Mutations in a minibinder for a Ruminococcus DUF6673 family protein

Target, a DUF6673 family protein from Ruminococcus (possibly one domain of it): MDEINWKTYGVDAESAAFWDKYNAAVKNAVEREKEASPKLESDKIRKYCNDFRIFYADLIGEENAKAVLSDVPDNKRCFDAVYASLLRCIHDQKAEANRRIAGILLKYAPKTRGNGNAAPTV

Starting minibinder, 93 residues: SSDEEEADKEAEQLSKIGADAMAKLRSRVYGSKDKTLETVVAIGKEVYDEMMSKLNAVKKKSKRSLSFTISMIALEFETLVKDIISELGLPRL

A model of the two together, with the target as the first chain:
Amino acid sequence: MDEINWKTYGVDAESAAFWDKYNAAVKNAVEREKEASPKLESDKIRKYCNDFRIFYADLIGEENAKAVLSDVPDNKRCFDAVYASLLRCIHDQKAEANRRIAGILLKYAPKTRGNGNAAPTV
Amino acid sequence: SSDEEEADKEAEQLSKIGADAMAKLRSRVYGSKDKTLETVVAIGKEVYDEMMSKLNAVKKKSKRSLSFTISMIALEFETLVKDIISELGLPRL
């Protein structure tokens, strides 16, 4: 069972550029929901899956989105699983950043937060 | 007022419902005396059902599908439950 390596497609919770793409992809998805809802259940499912295809194309580029989704059928559960794996990757990156910052702060002892959006670290 | 303004307000409403639910989940779990797997799952189900009821109420009133946005919020909530379980060192679901 192959896990998607989202990092190789540019997913970086500490990158402003990544979050700009993420926010734009979400905004574009909201715009697509202004379209009339399909009436047939099969068409609702196809629209749902295609909305994710467009979302990933906006987020990681069309070629990368095709690679990630190459064997994903038009099935809500399958597309939900892909999105859940993206969220897990983002969460793990934030948790790692927090552990790194907490380790630094334990040496030098004040508090901080600042890991919601990525900022370049040098 | 336009359809774009309605869609933006609905998106904000859905986002607030989701954020409030996730904050409630954290507050109830980390405020609980017993942080067992059973307690976390029970709290998760109660908060999830309340959240979904509110999200679906917005969907029913809307001219738009909203299914994509509601599914994203639901999956974010499920991921948060699993992440809390992991943070507490509890067995995976």
């Amino acid at each position: 069972m192959d896990e998607i390596n989202w990092k190789t497609y540019g997913v970086d919770a500490e990158s402003a550029a990544f979050w700009d793409k993420y926010n734009a992809a979400v905004k574009n998805a909201v715009e697509r929901e202004k379209e009339a809802s399909p009436k047939l259940e099969s068409d609702k499912i196809r629209k749902y899956c295609n909305d994710f295809r467009i979302f990933y194309a906006d987020l990681i580029g069309e070629e990368n989105a095709k690679a990630v989704l190459s064997d994903v059928p038009d099935n809500k559960r399958c597309f939900d699983a892909v999105y859940a794996s993206l969220l897990r990757c983002i969460h793990d990156q934030k948790a790692e950043a927090n552990r790194r910052i907490a380790g630094i702060l334990l040496k030098y002892a004040p508090k901080t937060r600042g890991n919601g959006n990525a900022a370049p670290t040098v | 007022s336009s359809d774009e303004e309605e869609a933006d307000k609905e998106a904000e409403q859905l986002s607030k419902i989701g954020a409030d639910a996730m904050a409630k989940l954290r507050s109830r779990v980390y405020g609980s005396k017993d942080k067992t797997l059973e307690t976390v799952v029970a709290i998760g189900k109660e908060v999830y059902d309340e959240m979904m009821s509110k999200l679906n109420a917005v969907k029913k009133k809307s001219k738009r599908s909203l299914s994509f946005t509601i599914s994203m919020i639901a999956l974010e909530f499920e991921t948060l439950v699993k992440d809390i379980i992991s943070e507490l060192g509890l067995p995976r679901l």

The site is mostly helical. The binder's third helix lies across the target's aromatic Tyr48, Phe52, Phe55 and Tyr83, hydrogen bonding to target Glu33 at its beginning and His91 farther along. Its first helix meets target Lys34. All structures and outcomes here are computed predictions, with no binding measured. Each mutant is made from and compared with the current lead, initially the starting binder.

What do p.Ser67Met, p.Thr69Val and p.Glu76Phe do together in helix 3?

Result: The modelled interface deteriorates sharply. Binder Ser67 and Thr69 hydrogen bond to target Glu33, and binder Glu76 to target Tyr83, whereas the mutant cannot be placed reliably. Losing polar side chains may be responsible, but no single mutation can be blamed.

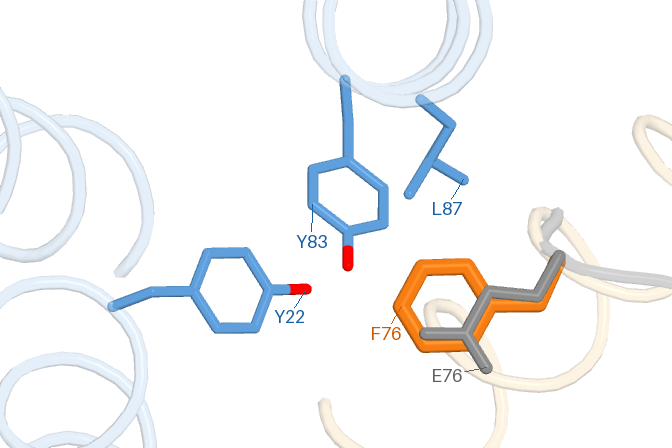
Binder p.Glu76Phe, overlaid on the earlier pose, with the old side chain gray, the new one orange and target Tyr22, Tyr83 and Leu87 blue. In every panel, a dashed line is a polar contact in that particular model; some don't hold up in repeat predictions, and the text doesn't count them.

How does p.Val47Ile in helix 2 fare?

Result: It is predicted to be neutral. Neither side chain makes a lasting contact with the target, and the current lead stays.

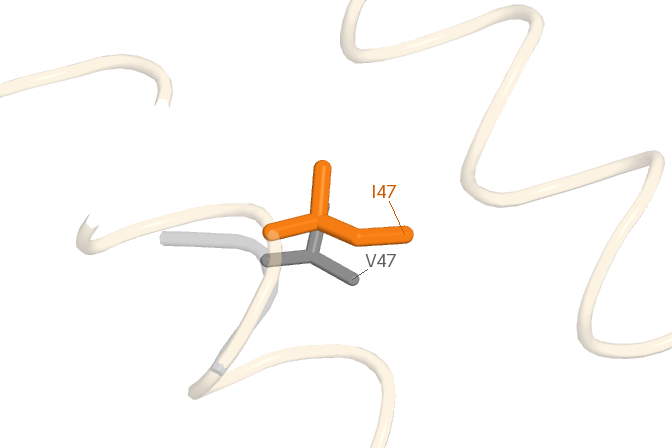
Binder p.Val47Ile, with no target residue near enough to draw.

What follows from p.Ala11Thr in helix 1?

Result: The modelled interaction is essentially unchanged. Alanine grazes target Val30 and the larger threonine rests against it, apparently adding too little to matter. Alanine stays.

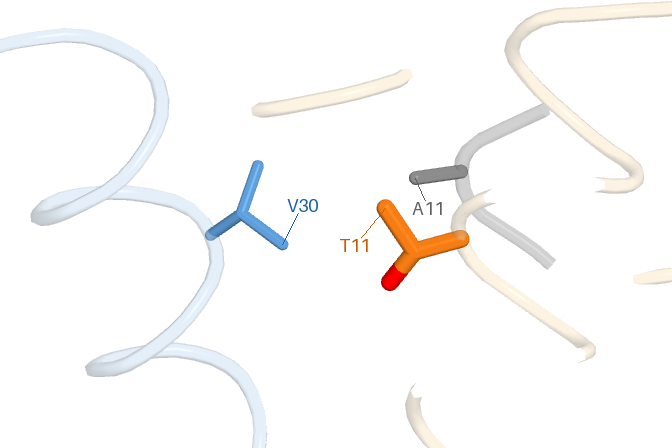
Binder p.Ala11Thr beside target Val30.

What does reversing a charge in helix 3 with p.Lys82Asp do?

Result: It is computed to be neutral and is not kept. Lysine lies near the similarly positive target Arg88, while aspartate only brushes it. Any repulsion there seems to cost little.

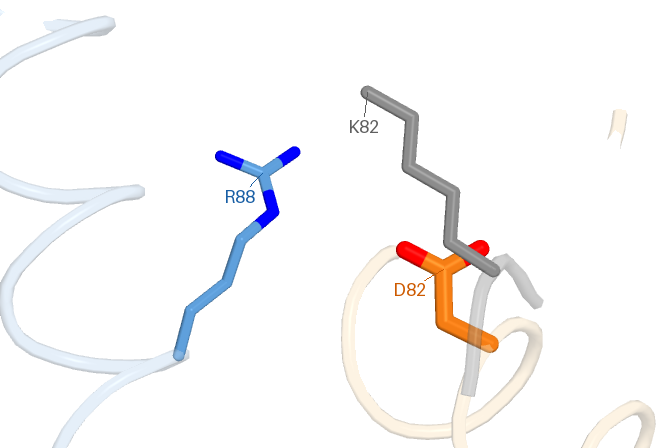
Binder p.Lys82Asp beside target Arg88.

How does the interface respond to p.Met72Ile in helix 3?

Result: The modelled interface improves, and this mutant becomes the current lead. Methionine lies against target Phe55 and Tyr83, isoleucine against Phe52 and Tyr83. The branched, less flexible side chain may suit this aromatic patch with its present binder neighbors. Elsewhere, binder Asp83 gains a salt bridge to target Lys94.

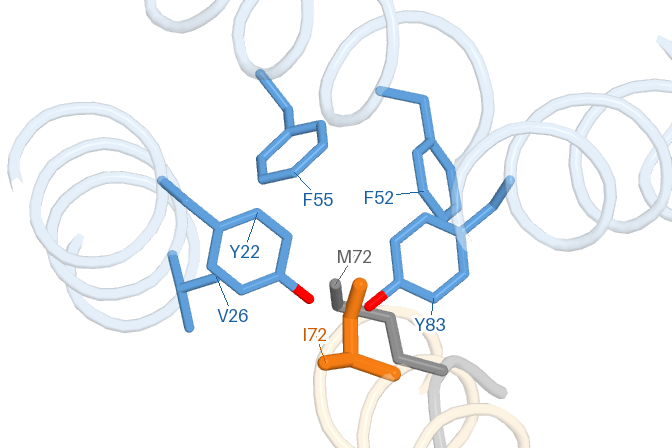
Binder p.Met72Ile among target Tyr22, Val26, Phe52, Phe55 and Tyr83.

What happens with p.Arg64Lys, in the loop before helix 3?

Result: The mutant is less likely to bind, by the model. Arginine contacts target Glu33, Lys34 and Glu35, but lysine misses Glu35, suggesting that reach or shape matters beyond charge. Salt bridges from binder Asp83 and Arg92 to target Lys94 and Asp92, respectively, also disappear. Arginine stays.

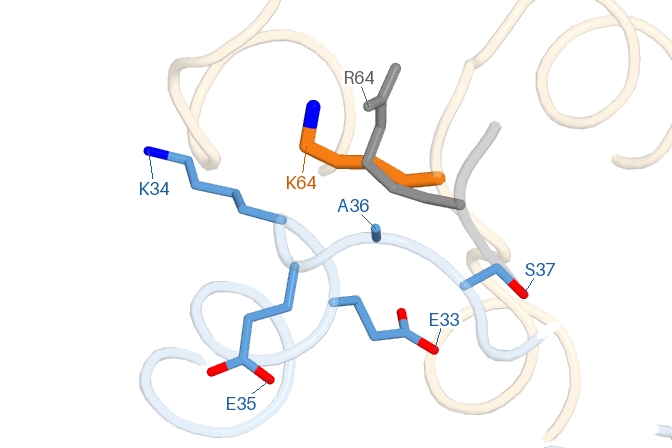
Binder p.Arg64Lys along target Glu33 through Ser37.

What is the combined effect of p.Asp8Asn, p.Phe68Leu and p.Glu76Ile?

Result: The set is predicted to be strongly deleterious. In the current lead, Asp8 in helix 1 pairs with target Lys34. In helix 3, Phe68 sits among target Ala29, Glu33, Asp51, Phe52 and Phe55, and binder Glu76 hydrogen bonds to target Tyr22. The mutant has no dependable placement, and the three effects cannot be separated.

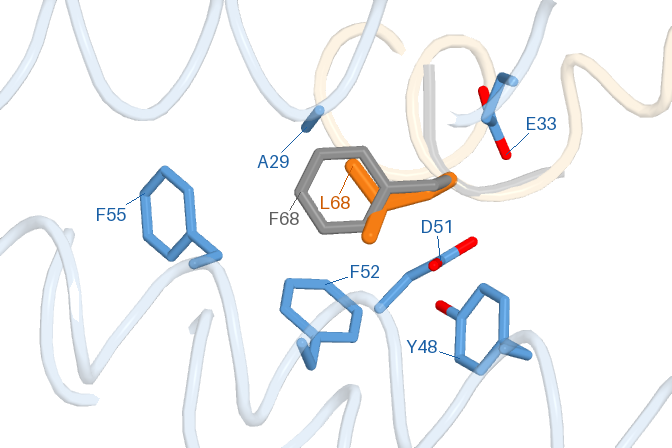
Binder p.Phe68Leu among target Ala29, Glu33, Tyr48, Asp51, Phe52 and Phe55.

How does p.Asp83His, late in helix 3, compare?

Result: The modelled interface holds level, so aspartate stays. Histidine keeps the hydrogen bond to target His91 and leans against it, but gives up the salt bridge to target Lys94. Binder Glu76 and Arg92 also lose their links to target Tyr22 and Asp92. These may be dispensable, or offset by new contacts with target Ser37 and Asp80.

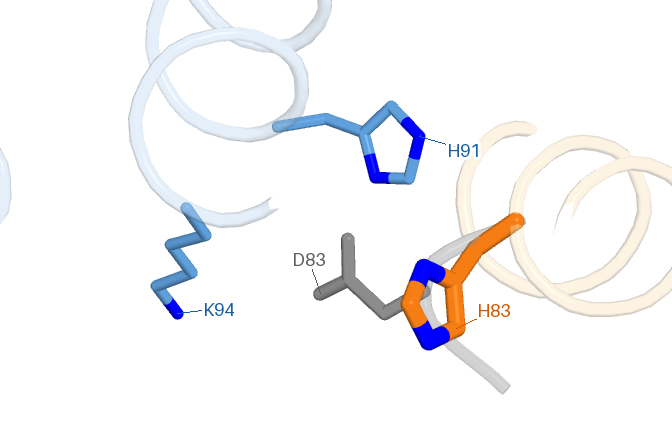
Binder p.Asp83His beside target His91 and Lys94.

What comes of p.Thr79Ser, p.Lys82Leu and p.Ser86Asp along the same helix?

Result: Together they are predicted to be neutral, and none is kept. Binder Ser79 and Asp86 firm up glancing contacts with target Leu87 and Ala95, while leucine meets target His91 as lysine does. This stretch appears tolerant, although opposing effects could cancel.

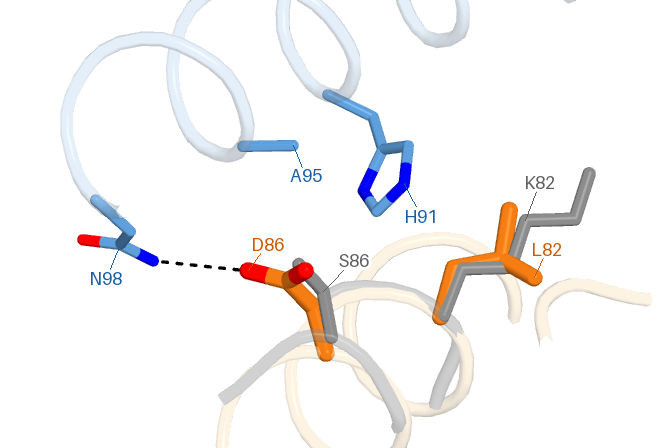
Binder p.Ser86Asp and p.Lys82Leu near target His91, Ala95 and Asn98.

What does the loop mutation p.Lys63Asp do?

Result: The modelled interaction gets weaker, and lysine stays. Both residues make the same backbone hydrogen bond with target Ser37, so the contacts do not explain the loss. Negative charge near the target's acidic Glu33 and Glu35 is one possible cause.

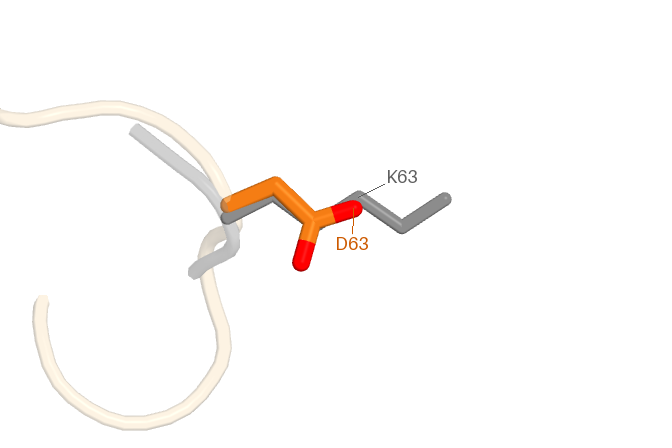
Binder p.Lys63Asp, with no target residue drawn.

How does adding a methyl group through p.Ser71Thr affect helix 3?

Result: The modelled interface improves greatly, making this the current lead. Threonine preserves serine's hydrogen bond and packing with target Tyr48 and also reaches Phe52. Its methyl group probably fills space beside the aromatic ring while its hydroxyl keeps a polar partner.

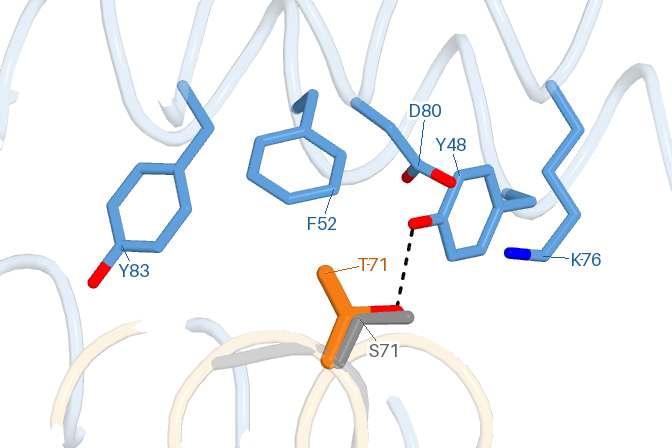
Binder p.Ser71Thr among target Tyr48, Phe52, Lys76, Asp80 and Tyr83.

What happens when p.Leu55Ile, p.Ser67Gly and p.Phe68Val are combined?

Result: The combination is computed to be favorable, and all three enter the current lead. Position 55, in helix 2, has no steady target contact either way. At the start of helix 3, both new residues retain backbone hydrogen bonds to target Glu33. Glycine gives up serine's contact with target Tyr48, while valine meets Glu33, Tyr48 and Phe52, a smaller footprint than phenylalanine's. Binder Ile72 shifts from target Phe52 to Val26, and binder Leu75 gains target Ala84. Smaller residues may let the helix settle differently, but the credit belongs to the set.

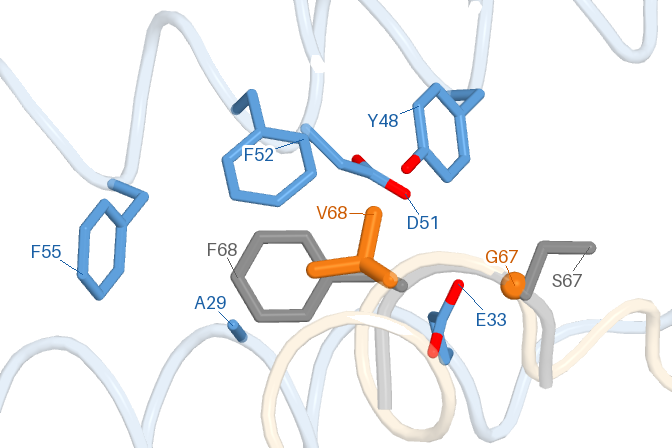
Binder p.Phe68Val and p.Ser67Gly near target Ala29, Glu33, Tyr48, Asp51, Phe52 and Phe55.

What is the effect of p.Gly67Tyr?

Result: By the model, the mutant is far less likely to bind. Glycine offers its backbone to target Glu33, but with tyrosine no trustworthy arrangement emerges. A bulky ring probably crowds this close approach, and glycine stays.

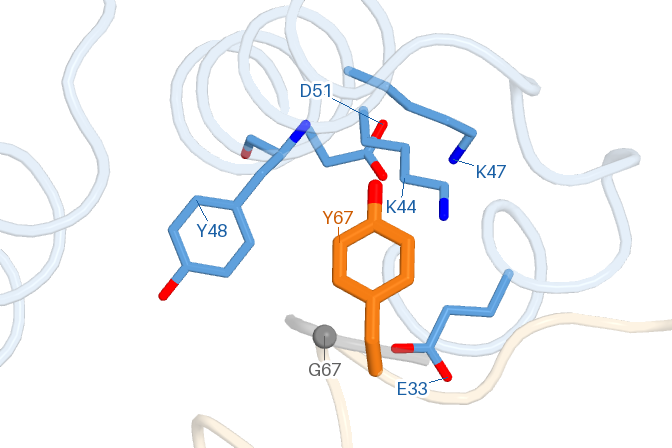
Binder p.Gly67Tyr near target Glu33, Lys44, Lys47, Tyr48 and Asp51.

How does p.Ala7Arg in helix 1 turn out?

Result: It is computed to be highly unfavorable and is dropped. Arginine keeps alanine's contact with target Lys34 and even adds a hydrogen bond to its backbone. The contacts alone do not account for the decline, though a large positive group beside lysine could be costly.

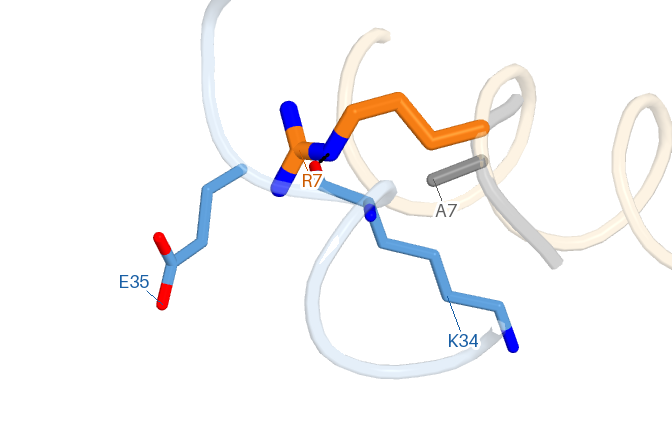
Binder p.Ala7Arg beside target Lys34 and Glu35.

What do p.Leu66Ser, p.Thr69Val and p.Ile72Met do as a group?

Result: The modelled interface deteriorates, so the current lead stands. Loop position 66 remains at the fringe of the site. Valine touches target Val30 and Glu33 but lacks threonine's backbone and side-chain hydrogen bonds to Glu33, a plausible cost that this mutant does not isolate. Methionine trades target Val26 for Ala29, Phe52 and Phe55, while binder Thr71 loses Phe52.

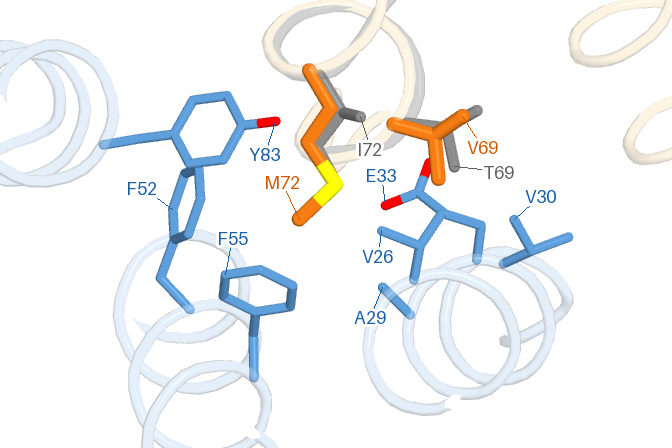
Binder p.Ile72Met and p.Thr69Val among target Val26, Ala29, Val30, Glu33, Phe52, Phe55 and Tyr83.

How does p.Leu66Arg fare in the loop?

Result: It is predicted to be neutral and is not kept. Leucine skims target Glu33, whereas arginine lies against it and hydrogen bonds to the backbone of target Val30. Binder Asp8 also comes near the like-charged target Glu31, perhaps offsetting any gain.

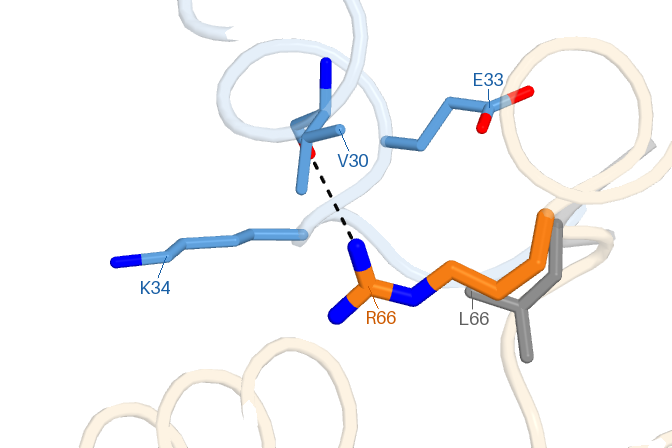
Binder p.Leu66Arg beside target Val30, Glu33 and Lys34.

What follows from p.Arg64Trp?

Result: The modelled interaction gets much weaker, and arginine stays. Arginine rests on target Lys34 and Glu35. With tryptophan the binder sits differently, placing the ring among target Ala29, Glu33, Asp51, Phe52 and Phe55, with a hydrogen bond to Glu33. It may compete with helix 3 for this patch.

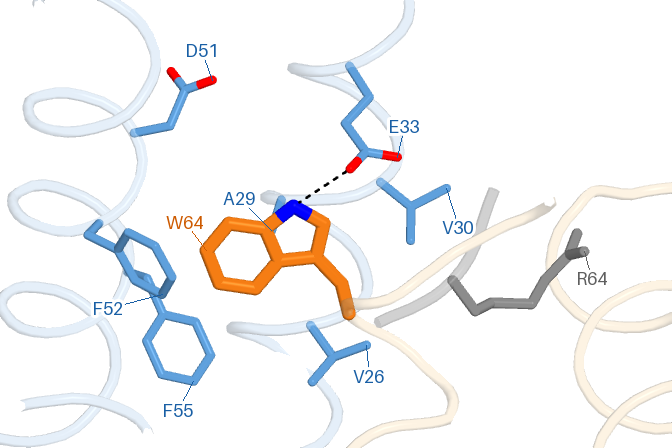
Binder p.Arg64Trp, with the earlier binder overlaid on the mutant's pose, near target Ala29, Glu33, Asp51, Phe52 and Phe55.

What does p.Ile72Met do alone?

Result: The modelled interface is about as good as before, and isoleucine stays. Methionine keeps target Val26 and Tyr83 and adds Phe52 and Phe55. Binder Glu76 gains a hydrogen bond to target Tyr83, but binder Thr71 loses target Phe52. Isoleucine's earlier advantage thus seems to depend on its neighbors, and methionine alone does not explain the decline seen with p.Leu66Ser and p.Thr69Val.

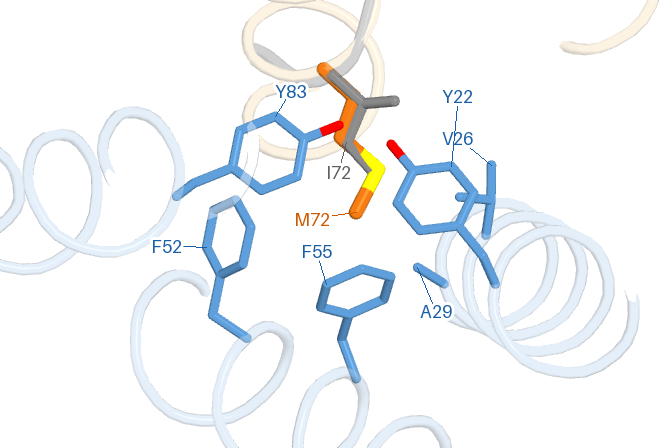
Binder p.Ile72Met among target Tyr22, Val26, Ala29, Phe52, Phe55 and Tyr83.

How does p.Leu66Asn compare?

Result: It is computed to be neutral and is set aside. Like leucine, asparagine only grazes target Glu33. Tolerance of both arginine and asparagine here points to p.Thr69Val as the likeliest cost in the group containing p.Leu66Ser, though this remains an inference.

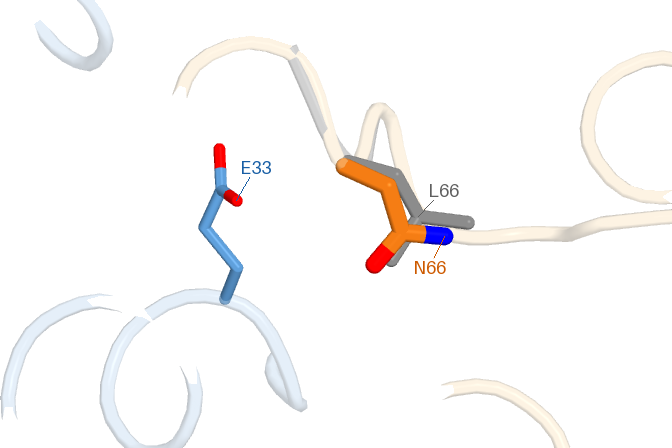
Binder p.Leu66Asn beside target Glu33.

The best design overall carries p.Leu55Ile, p.Ser67Gly, p.Phe68Val, p.Ser71Thr and p.Met72Ile. Its interface is confidently predicted, and by the model it is far more likely to bind than the starting binder.

Final sequence: SSDEEEADKEAEQLSKIGADAMAKLRSRVYGSKDKTLETVVAIGKEVYDEMMSKINAVKKKSKRSLGVTITIIALEFETLVKDIISELGLPRL

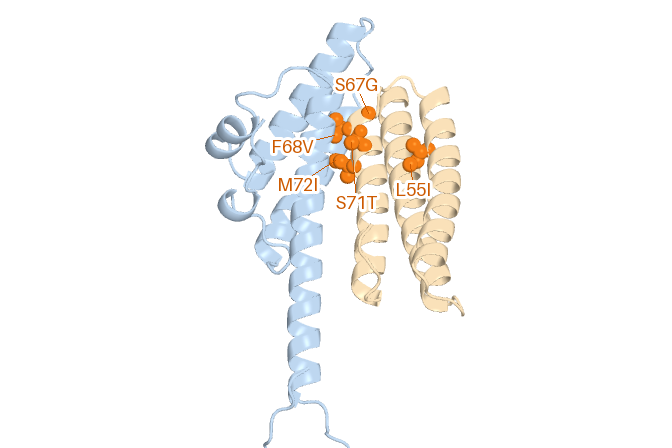
The final complex, with the target pale blue, the binder pale orange and side chains that differ from the start as orange spheres.

The predictions favor a binder whose third helix presents the backbone of residues 67 to 69 to target Glu33, with threonine at 69 adding a side-chain hydrogen bond. Glycine at 67 and valine at 68 do well together, alongside isoleucine at 55. Threonine at 71 gives the clearest single gain, bonding to target Tyr48 while touching Phe52. A hydrophobic isoleucine or methionine at 72, with leucine at 75, covers target Tyr83.

Around this core, the predictions favor a small residue at binder position 7, lysine at 63 and arginine at 64, with Asp8 paired to target Lys34. Binder positions 11, 47, 66, 82 and 83 tolerate the replacements tried. The changes to avoid, by the model, are bulk at 67, arginine at 7, aspartate at 63, lysine or tryptophan at 64 and, less certainly, hydrophobic replacements for the hydrogen-bonding side chains at 69 and 76.